Q: The target is triosephosphate isomerase from Eubacteriales: MKNFIIGSGWKMELSYQKSIEVAKQLDKNLANFHDFPVVIFPSFTVLSAIKQTISPHSALKIGGQDLSWKEYGPYTGEISAAMLLDVGCEYVEINHQERRKYLHEDNQMANLKLKAALRNGLKPFLCIGEEEKGNQNQTENFISSQLKELLNTIPKFEATNIIFAYEPKWAIGQYGLIELKHIQNIHALIRNCLSFLYDDAFAQDIKIVYGGGITMERYKDISKLPDVNGLFTTRCGINPKTYTELILQSAQIIN

The starting design is a 91-residue minibinder: GEEEHRRQFNFLREAAETGRTPVAEVRRQLRGYLERALAEVDPDSEAAKWIRRLLGYLDAKPDLNSKQLFAAFFFATVELRKEYARERARR

Predicted complex (target, then binder):
Amino acid sequence: MKNFIIGSGWKMELSYQKSIEVAKQLDKNLANFHDFPVVIFPSFTVLSAIKQTISPHSALKIGGQDLSWKEYGPYTGEISAAMLLDVGCEYVEINHQERRKYLHEDNQMANLKLKAALRNGLKPFLCIGEEEKGNQNQTENFISSQLKELLNTIPKFEATNIIFAYEPKWAIGQYGLIELKHIQNIHALIRNCLSFLYDDAFAQDIKIVYGGGITMERYKDISKLPDVNGLFTTRCGINPKTYTELILQSAQIIN
Amino acid sequence: GEEEHRRQFNFLREAAETGRTPVAEVRRQLRGYLERALAEVDPDSEAAKWIRRLLGYLDAKPDLNSKQLFAAFFFATVELRKEYARERARR
């Protein structure tokens, strides 16, 4: 079976009570699922409640949508890695395109947050992606430069915990516009860059997931791509029936 | 300089896309370019450090295909491309 993971970033989509309901239904639906990790990223305000509600042996994992670049101190409004661990998070989103767009975060801040997550044993979903549709050269230059900056001074033994999420900003909401060949080419580029930066064993083992616009019409074809190790979705993951179908069908496809 | 870099970039991209150029020729041309580029940059620069790292990678990995060579070239020459961009901005 291909090395695989599926995650769903819930953004600011669900109320407190609805978040708990969705998590309970997912926990029930996935009671016997063990093929690969399944992650949800609820709002901070509901993380503890979800953790207390799902089975202690649940296949369902939780993560934070963001974290502070600092460990502790006078950073009003921030949530530290330790706080996420306290409520049972194993994962965290970093460098999401909405953080860049609305909060004006850059590669340096993302590098600091990545280091904070890795230092504390969280598994980051590290978002990478060009903001504008460009020609192949422009895209590949952007991706290679972004990787170099995001991974600056991160040693291999920490980097093994990163999940790389390719999210081309221009493709979000553009159903059917991004070609499968483009997805595969960029995922392969990322893997080959990581092989050069670290080594072949690292690059072969690392998960590179696709996080652009995913629909129930396309996820199967995307999951079959050789260099796609999973999916990172919002819309498919906030409805428990849809997310369950996506997970179970993806497991059948990659076997 | 920058013109030679652009020519090398185009050569590597075409080789990676088409698969028509023998990998031995791709490696020979890439090595030659990297040695010339290294001679043109400050030996203590980040650009030089990454060029030397890529030269070592070529020696350590005789079995790389053209796509892998292209990816390594992109990653290793980020700093060199930044130097060229700064030089253009001064003009």
């Amino acid at each position: 079976m291909k090395n695989f993971i599926i995650g769903s970033g819930w953004k600011m989509e669900l109320s407190y009570q609805k978040s708990i309901e969705v998590a309970k239904q997912l926990d029930k639906n996935l009671a016997n699922f063990h093929d690969f990790p399944v992650v949800i990223f609820p709002s901070f305000t509901v993380l503890s409640a979800i953790k207390q509600t799902i089975s202690p042996h649940s296949a369902l994992k939780i993560g934070g949508q963001d974290l502070s670049w600092k460990e502790y101190g006078p950073y009003t409004g921030e949530i530290s890695a330790a706080m996420l661990l306290d409520v049972g998070c194993e994962y965290v989103e970093i460098n999401h395109q909405e953080r860049r767009k609305y909060l004006h975060e850059d590669n340096q801040m993302a590098n600091l947050k990545l280091k904070a997550a890795l230092r504390n044993g969280l598994k980051p979903f590290l978002c990478i992606g060009e903001e504008e549709k460009g020609n192949q050269n422009q895209t590949e230059n952007f991706i290679s430069s972004q990787l170099k900056e995001l991974l600056n001074t991160i040693p291999k033994f920490e980097a093994t915990n990163i999940i790389f999420a390719y999210e081309p900003k221009w493709a979000i909401g553009q159903y059917g516009l991004i070609e499968l060949k483009h997805i595969q080419n960029i995922h392969a580029l990322i893997r080959n860059c990581l092989s050069f930066l670290y080594d072949d064993a690292f690059a072969q083992d690392i998960k590179i997931v696709y996080g652009g616009g995913i629909t129930m019409e396309r996820y199967k074809d995307i999951s079959k791509l050789p260099d796609v190790n999973g999916l990172f979705t919002t819309r498919c993951g906030i409805n428990p029936k849809t997310y369950t179908e996506l997970i179970l069908q993806s497991a059948q496809i990659i076997n | 300089g920058e013109e030679e870099h652009r020519r090398q970039f185009n050569f590597l991209r075409e080789a990676a896309e088409t698969g028509r150029t023998p990998v031995a020729e791709v490696r020979r041309q890439l090595r030659g370019y990297l040695e010339r580029a290294l001679a043109e940059v400050d030996p203590d620069s980040e650009a030089a450090k990454w060029i030397r790292r890529l030269l070592g990678y070529l020696d350590a990995k005789p079995d790389l295909n053209s796509k892998q060579l292209f990816a390594a070239f992109f990653f290793a020459t980020v700093e060199l491309r930044k130097e060229y961009a700064r030089e253009r901005a001064r003009r």

Where do they meet?

A: On a helical surface of the target, where Leu147, Cys193, Phe196 and Leu197 form a hydrophobic patch beside polar residues such as Asn137, Glu140, Asn141 and Ser144. The binder covers it mainly with helices 3 and 4, with help from helix 1. All structures here are models, and the effects on binding are computed from them, not measured.

Q: Each step mutates the best design so far, the template. What does Arg13Met in binder helix 1 do?

A: Predicted affinity is far lower. Arg13 hydrogen-bonds to target Gln136 and Asn137, and with methionine the binder has no reliable placement. Methionine lacks the guanidinium group that makes those bonds, which may explain the loss. The starting design remains the template.

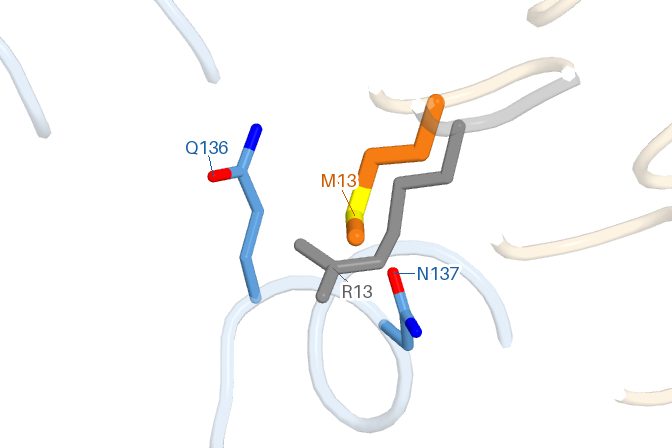
Arg13Met beside target Gln136 and Asn137, with the old side chain in gray, the new one in orange and target residues in blue. The close-ups each come from a single predicted structure, whose polar contacts are dashed; the text goes by what most predictions agree on, which may be fewer bonds.

Q: And Ile51Leu, in helix 3?

A: It leaves predicted affinity about the same. Neither of these similar side chains keeps steady contact with the target. Binder Arg81 gains a hydrogen bond to target Asn141 without evident benefit, and Ile51 stays.

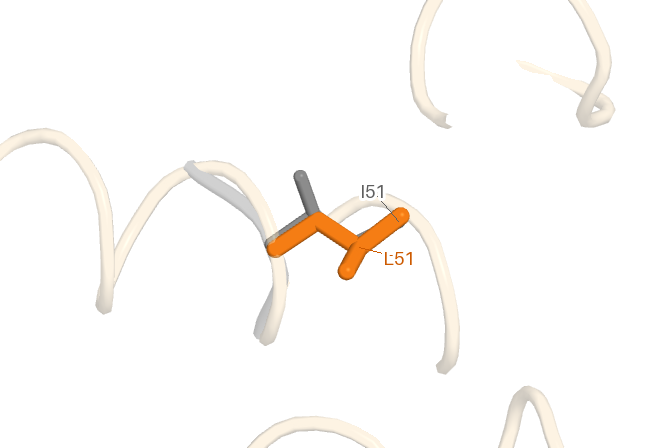
Ile51Leu, with no target residue near enough to be drawn.

Q: What about Phe70Tyr, in helix 4?

A: Predicted affinity is higher, and this variant becomes the template. Phenylalanine only grazes target Glu140, whereas tyrosine rests against it and forms a hydrogen bond. A hydroxyl suits a carboxylate neighbor, which seems to outweigh some contacts lost by binder Arg13 and Glu79.

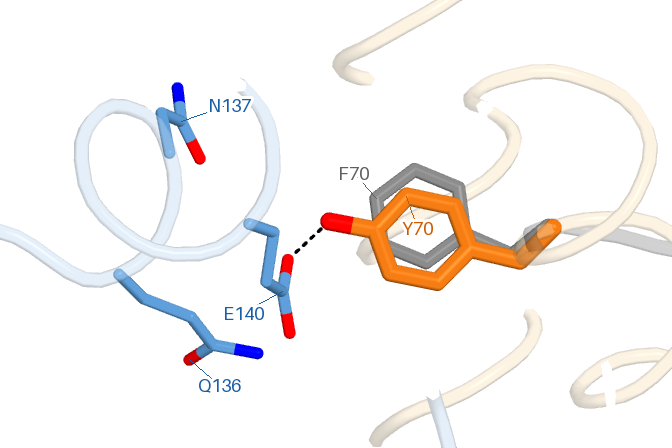
Phe70Tyr with target Gln136, Asn137 and Glu140.

Q: How does Phe75Gln, on the same helix, fare?

A: It gives much lower predicted affinity, so Phe75 stays. The ring sits among target Leu147, Lys148, Cys193, Phe196 and Leu197. The glutamine variant cannot be positioned with confidence, plausibly because a polar amide is costly to bury in such oily surroundings.

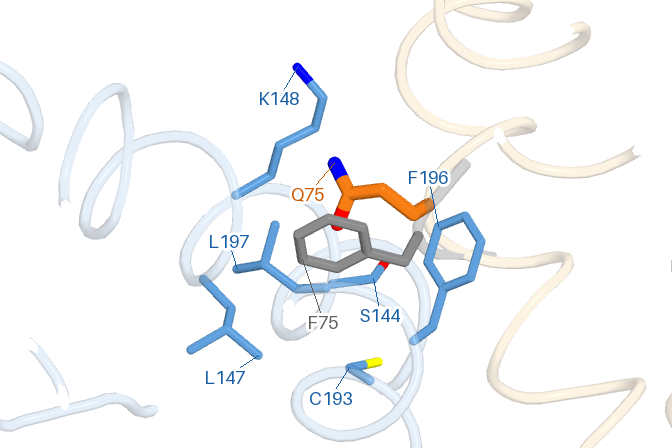
Phe75Gln, laid onto the template's pose, with target Ser144, Leu147, Lys148, Cys193, Phe196 and Leu197.

Q: The next step is Ala72Val, also in helix 4. What happens?

A: Predicted affinity is far lower, and the template keeps alanine. Its methyl group lies against target Phe196, while valine leaves the binding arrangement uncertain. A branched side chain may crowd that ring, and valine is also less comfortable in a helix.

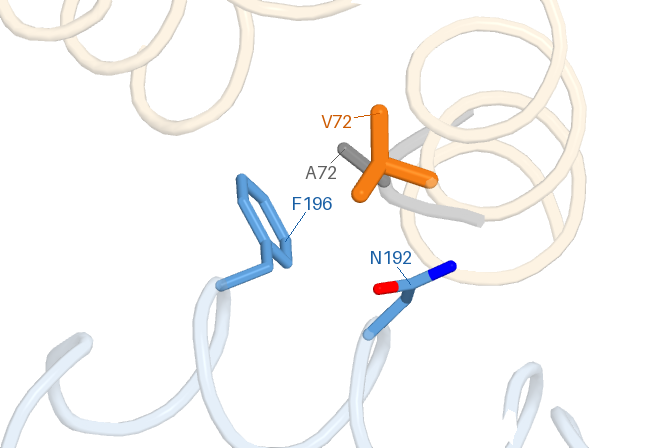
Ala72Val near target Asn192 and Phe196.

Q: What does Tyr57Arg do in helix 3?

A: It lowers predicted affinity and is not kept. Tyrosine leans on target Phe196. Arginine still touches that ring, and adds a hydrogen bond to target Ser195 and a salt bridge to Asp200. These polar links apparently fail to replace what an aromatic partner offers Phe196.

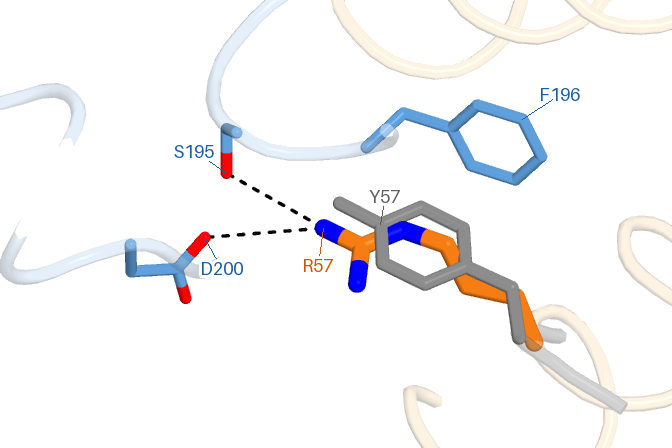
Tyr57Arg with target Ser195, Phe196 and Asp200.

Q: And Arg81Ser, in helix 4?

A: Predicted affinity is much lower. In the template, Arg81 lies along target Asn141 and hydrogen-bonds to it and to Ser144. Serine is probably too short to reach them, and no dependable model of the complex emerges. Arginine stays.

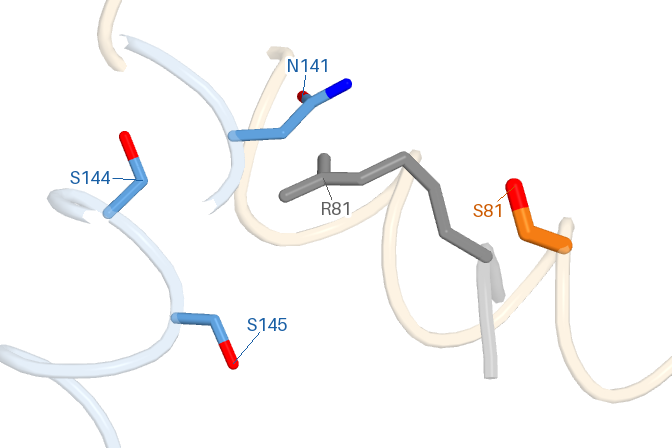
Arg81Ser with target Asn141, Ser144 and Ser145.

Q: What comes of Ala71His, in that helix too?

A: There is little change in predicted affinity, so Ala71 remains. Alanine touches target Asn192; histidine keeps that contact, hydrogen-bonds to it and reaches target Leu189. Meanwhile binder Arg81 loses its hydrogen bond to target Ser144, so gains and losses may cancel.

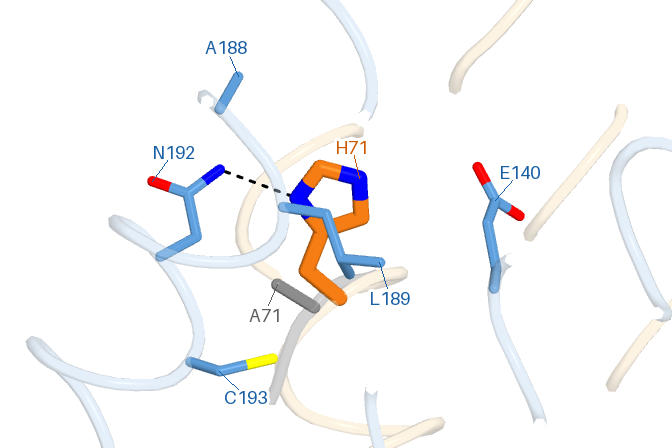
Ala71His among target Glu140, Ala188, Leu189, Asn192 and Cys193.

Q: Back in helix 1, what about Phe9Leu?

A: Predicted affinity is far higher, and Leu9 joins Tyr70 in the template. Phenylalanine presses against target Asn137, which leucine only brushes in this model. Elsewhere, target Lys148 gains a backbone hydrogen bond with binder Phe75 and packing from binder Glu79. The smaller residue may let the binder settle better, but the contacts do not readily explain so large a gain.

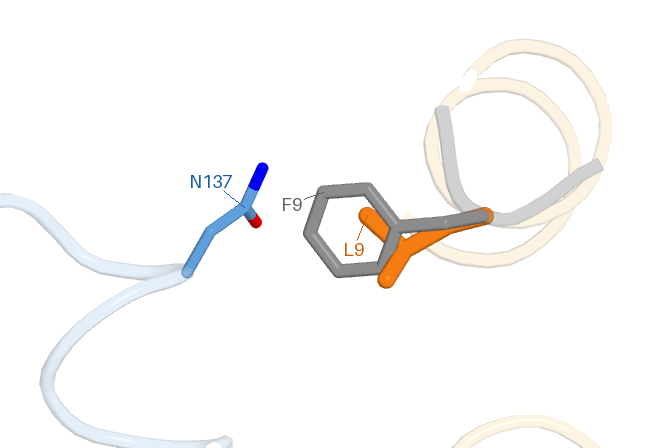
Phe9Leu beside target Asn137.

Q: How does Phe75Met compare with that template?

A: Its predicted affinity is lower, and phenylalanine is retained. Methionine reaches the same target residues plus Ser144, and other binder residues gain contacts, though the backbone hydrogen bond with target Lys148 disappears. Together with the glutamine result, this suggests that the patch prefers a rigid hydrophobic ring to a flexible chain.

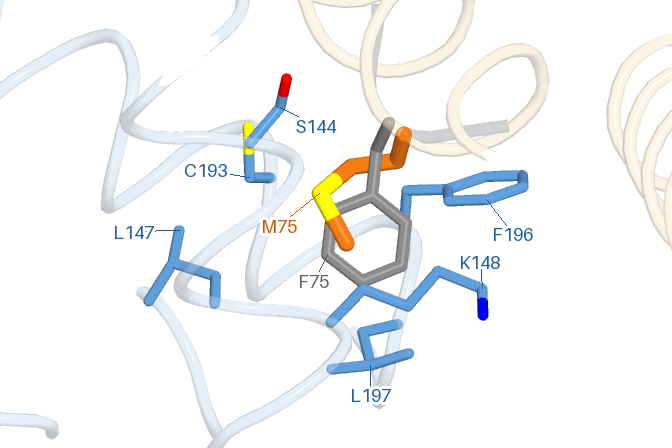
Phe75Met with target Ser144, Leu147, Lys148, Cys193, Phe196 and Leu197.

Q: What is the effect of Tyr57Leu?

A: A much lower predicted affinity, leaving the template as it is. Leucine still meets target Phe196, but binder Phe75 loses its backbone hydrogen bond with target Lys148. Hydrophobicity alone seems insufficient here; tyrosine's broad, flat ring may fit Phe196 better.

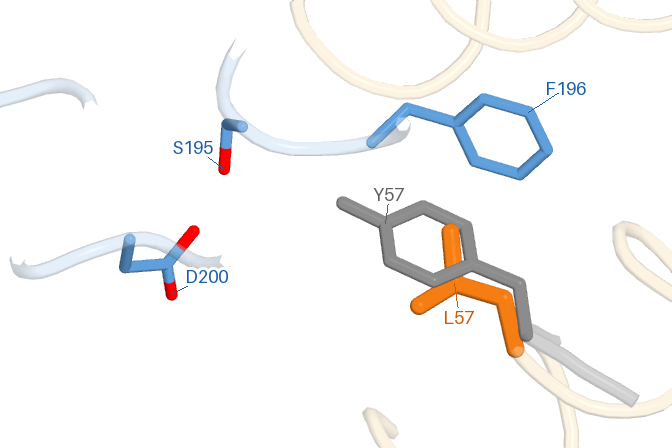
Tyr57Leu with target Ser195, Phe196 and Asp200.

Q: And Tyr57Arg, now on the template carrying Leu9?

A: This time predicted affinity is far lower. Arginine again contacts target Phe196, Ser195 and Asp200, now bonding to the Ser195 backbone as well, while the backbone bond between binder Phe75 and target Lys148 is lost. Tyr57 stays, and the missing ring is the likely common cause of the losses at this position.

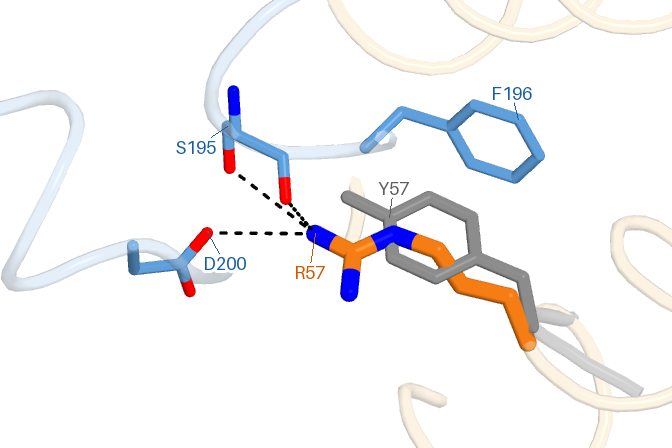
Tyr57Arg in the Leu9 template, with target Ser195, Phe196 and Asp200.

Q: What does the mutation Arg53Lys do in helix 3?

A: Predicted affinity comes out lower, so Arg53 is kept. Both residues touch target Phe196, but only arginine hydrogen-bonds to the backbone of target Leu197. Lysine preserves the charge yet probably lacks the reach or geometry, and added packing of binder Trp50 against Leu197 does not compensate.

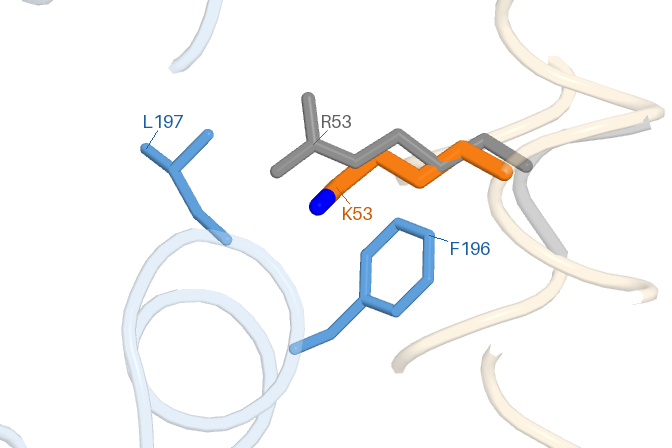
Arg53Lys beside target Phe196 and Leu197.

Q: The next step is Phe74Ser, in helix 4. How does it fare?

A: Predicted affinity is higher, and Ser74 enters the template. Phenylalanine lies over target Glu140 and Asn141, whereas serine hydrogen-bonds to Asn141 and Ser144, the latter through its backbone too. A small hydroxyl side chain plausibly suits this polar surface better.

Neighboring contacts also shift. Binder Tyr70 reaches target Leu189, and binder Arg81 moves its hydrogen bond with target Asn141 to that residue's backbone, while binder Phe75 and Val78 give up some contact.

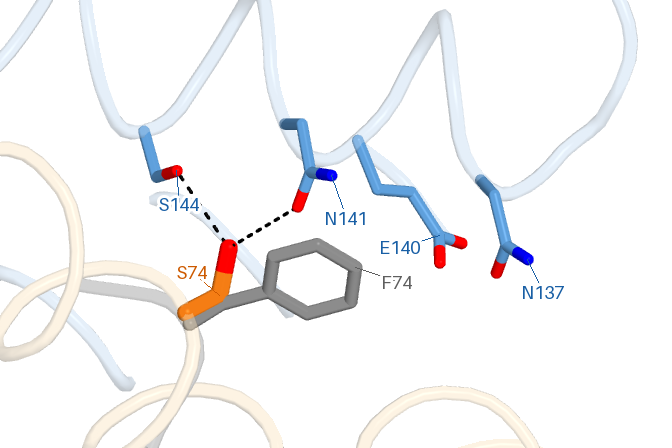
Phe74Ser with target Asn137, Glu140, Asn141 and Ser144.

Q: What about Arg81Asp?

A: The variant has far lower predicted affinity and is set aside. Arginine bonds to target Ser144 and the Asn141 backbone; with aspartate, the binder's placement is unreliable. Aspartate is short, oppositely charged and unable to donate those hydrogen bonds, any of which could matter.

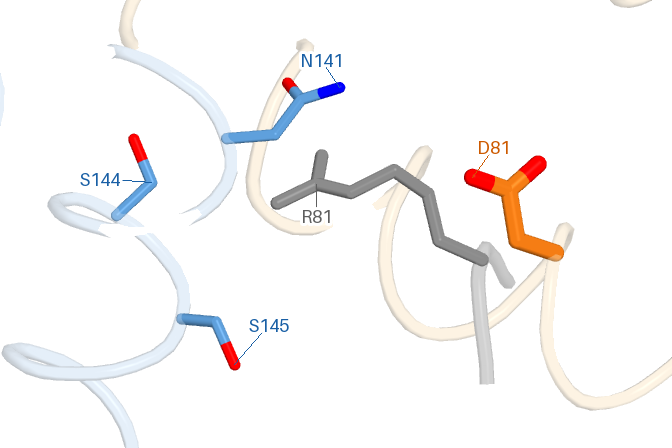
Arg81Asp near target Asn141, Ser144 and Ser145.

Q: And Arg81Leu?

A: Again predicted affinity is much lower, and Arg81 stays. Leucine makes no lasting contact with the target, so the links to Asn141 and Ser144 go, and binder Ser74 loses its backbone bond to target Ser144. Serine, aspartate and leucine together suggest that this position needs both length and hydrogen-bond donors.

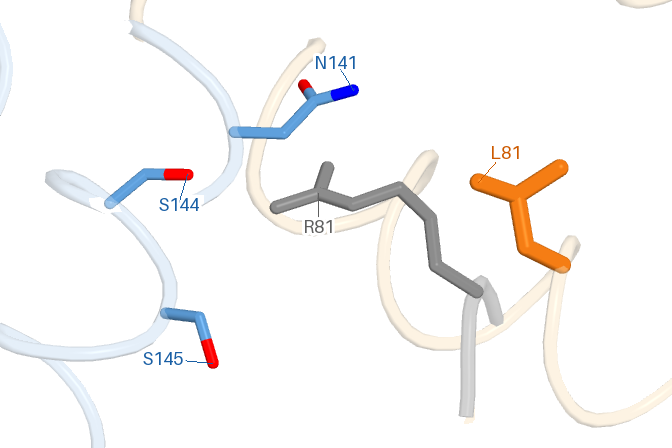
Arg81Leu near target Asn141, Ser144 and Ser145.

Q: What happens with Lys82His, one residue along?

A: Predicted affinity is essentially unchanged, and the template keeps lysine. Its salt bridge to target Glu149 gives way to faint contact with Ser145 and Glu149, while binder Phe75 regains its backbone bond with target Lys148. Either the salt bridge contributes little or the changes offset each other.

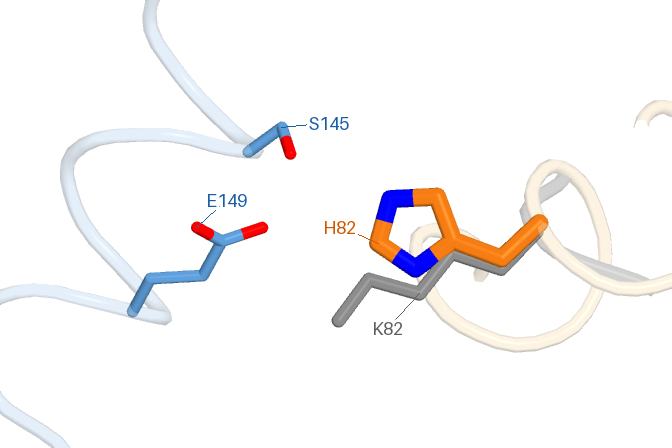
Lys82His with target Ser145 and Glu149.

Q: Which design is best overall?

A: The one carrying Phe9Leu, Phe70Tyr and Phe74Ser: GEEEHRRQLNFLREAAETGRTPVAEVRRQLRGYLERALAEVDPDSEAAKWIRRLLGYLDAKPDLNSKQLYAAFSFATVELRKEYARERARR

Its predicted affinity is far higher than the starting design's, and its interface is modelled with confidence.

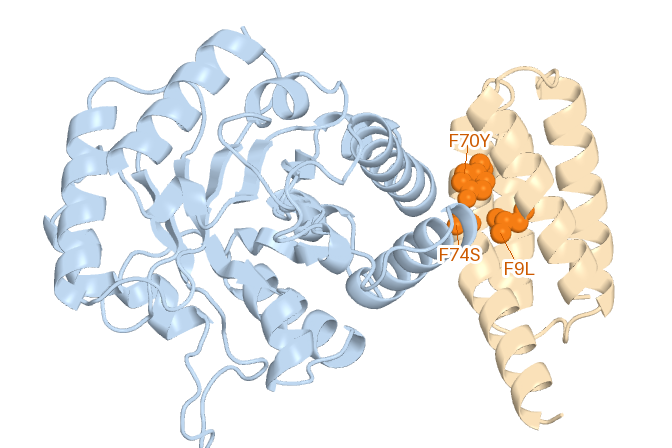
The whole final complex, with the target in pale blue, the binder in pale orange and the side chains that differ from the start as orange spheres.

Q: What does this target want from a binder?

A: The predictions favor aromatic rings at binder positions 75 and 57, the first on the hydrophobic patch and the second against target Phe196. Around that phenylalanine they also favor the binder's small Ala72 and its Arg53, which reaches the target backbone.

On the polar side, they favor hydrogen-bond donors of suitable length: binder Arg13 for target Asn137, Tyr70 for target Glu140, and short Ser74 and long Arg81 for target Asn141 and Ser144. Leucine is preferred to phenylalanine at binder position 9, while positions 51, 71 and 82 tolerate the mutations tried.

They argue against replacing the binder's arginines at 13, 53 and 81, adding branched bulk at 72, or trading the rings at 57 and 75 for nonaromatic side chains, even ones that make additional contacts.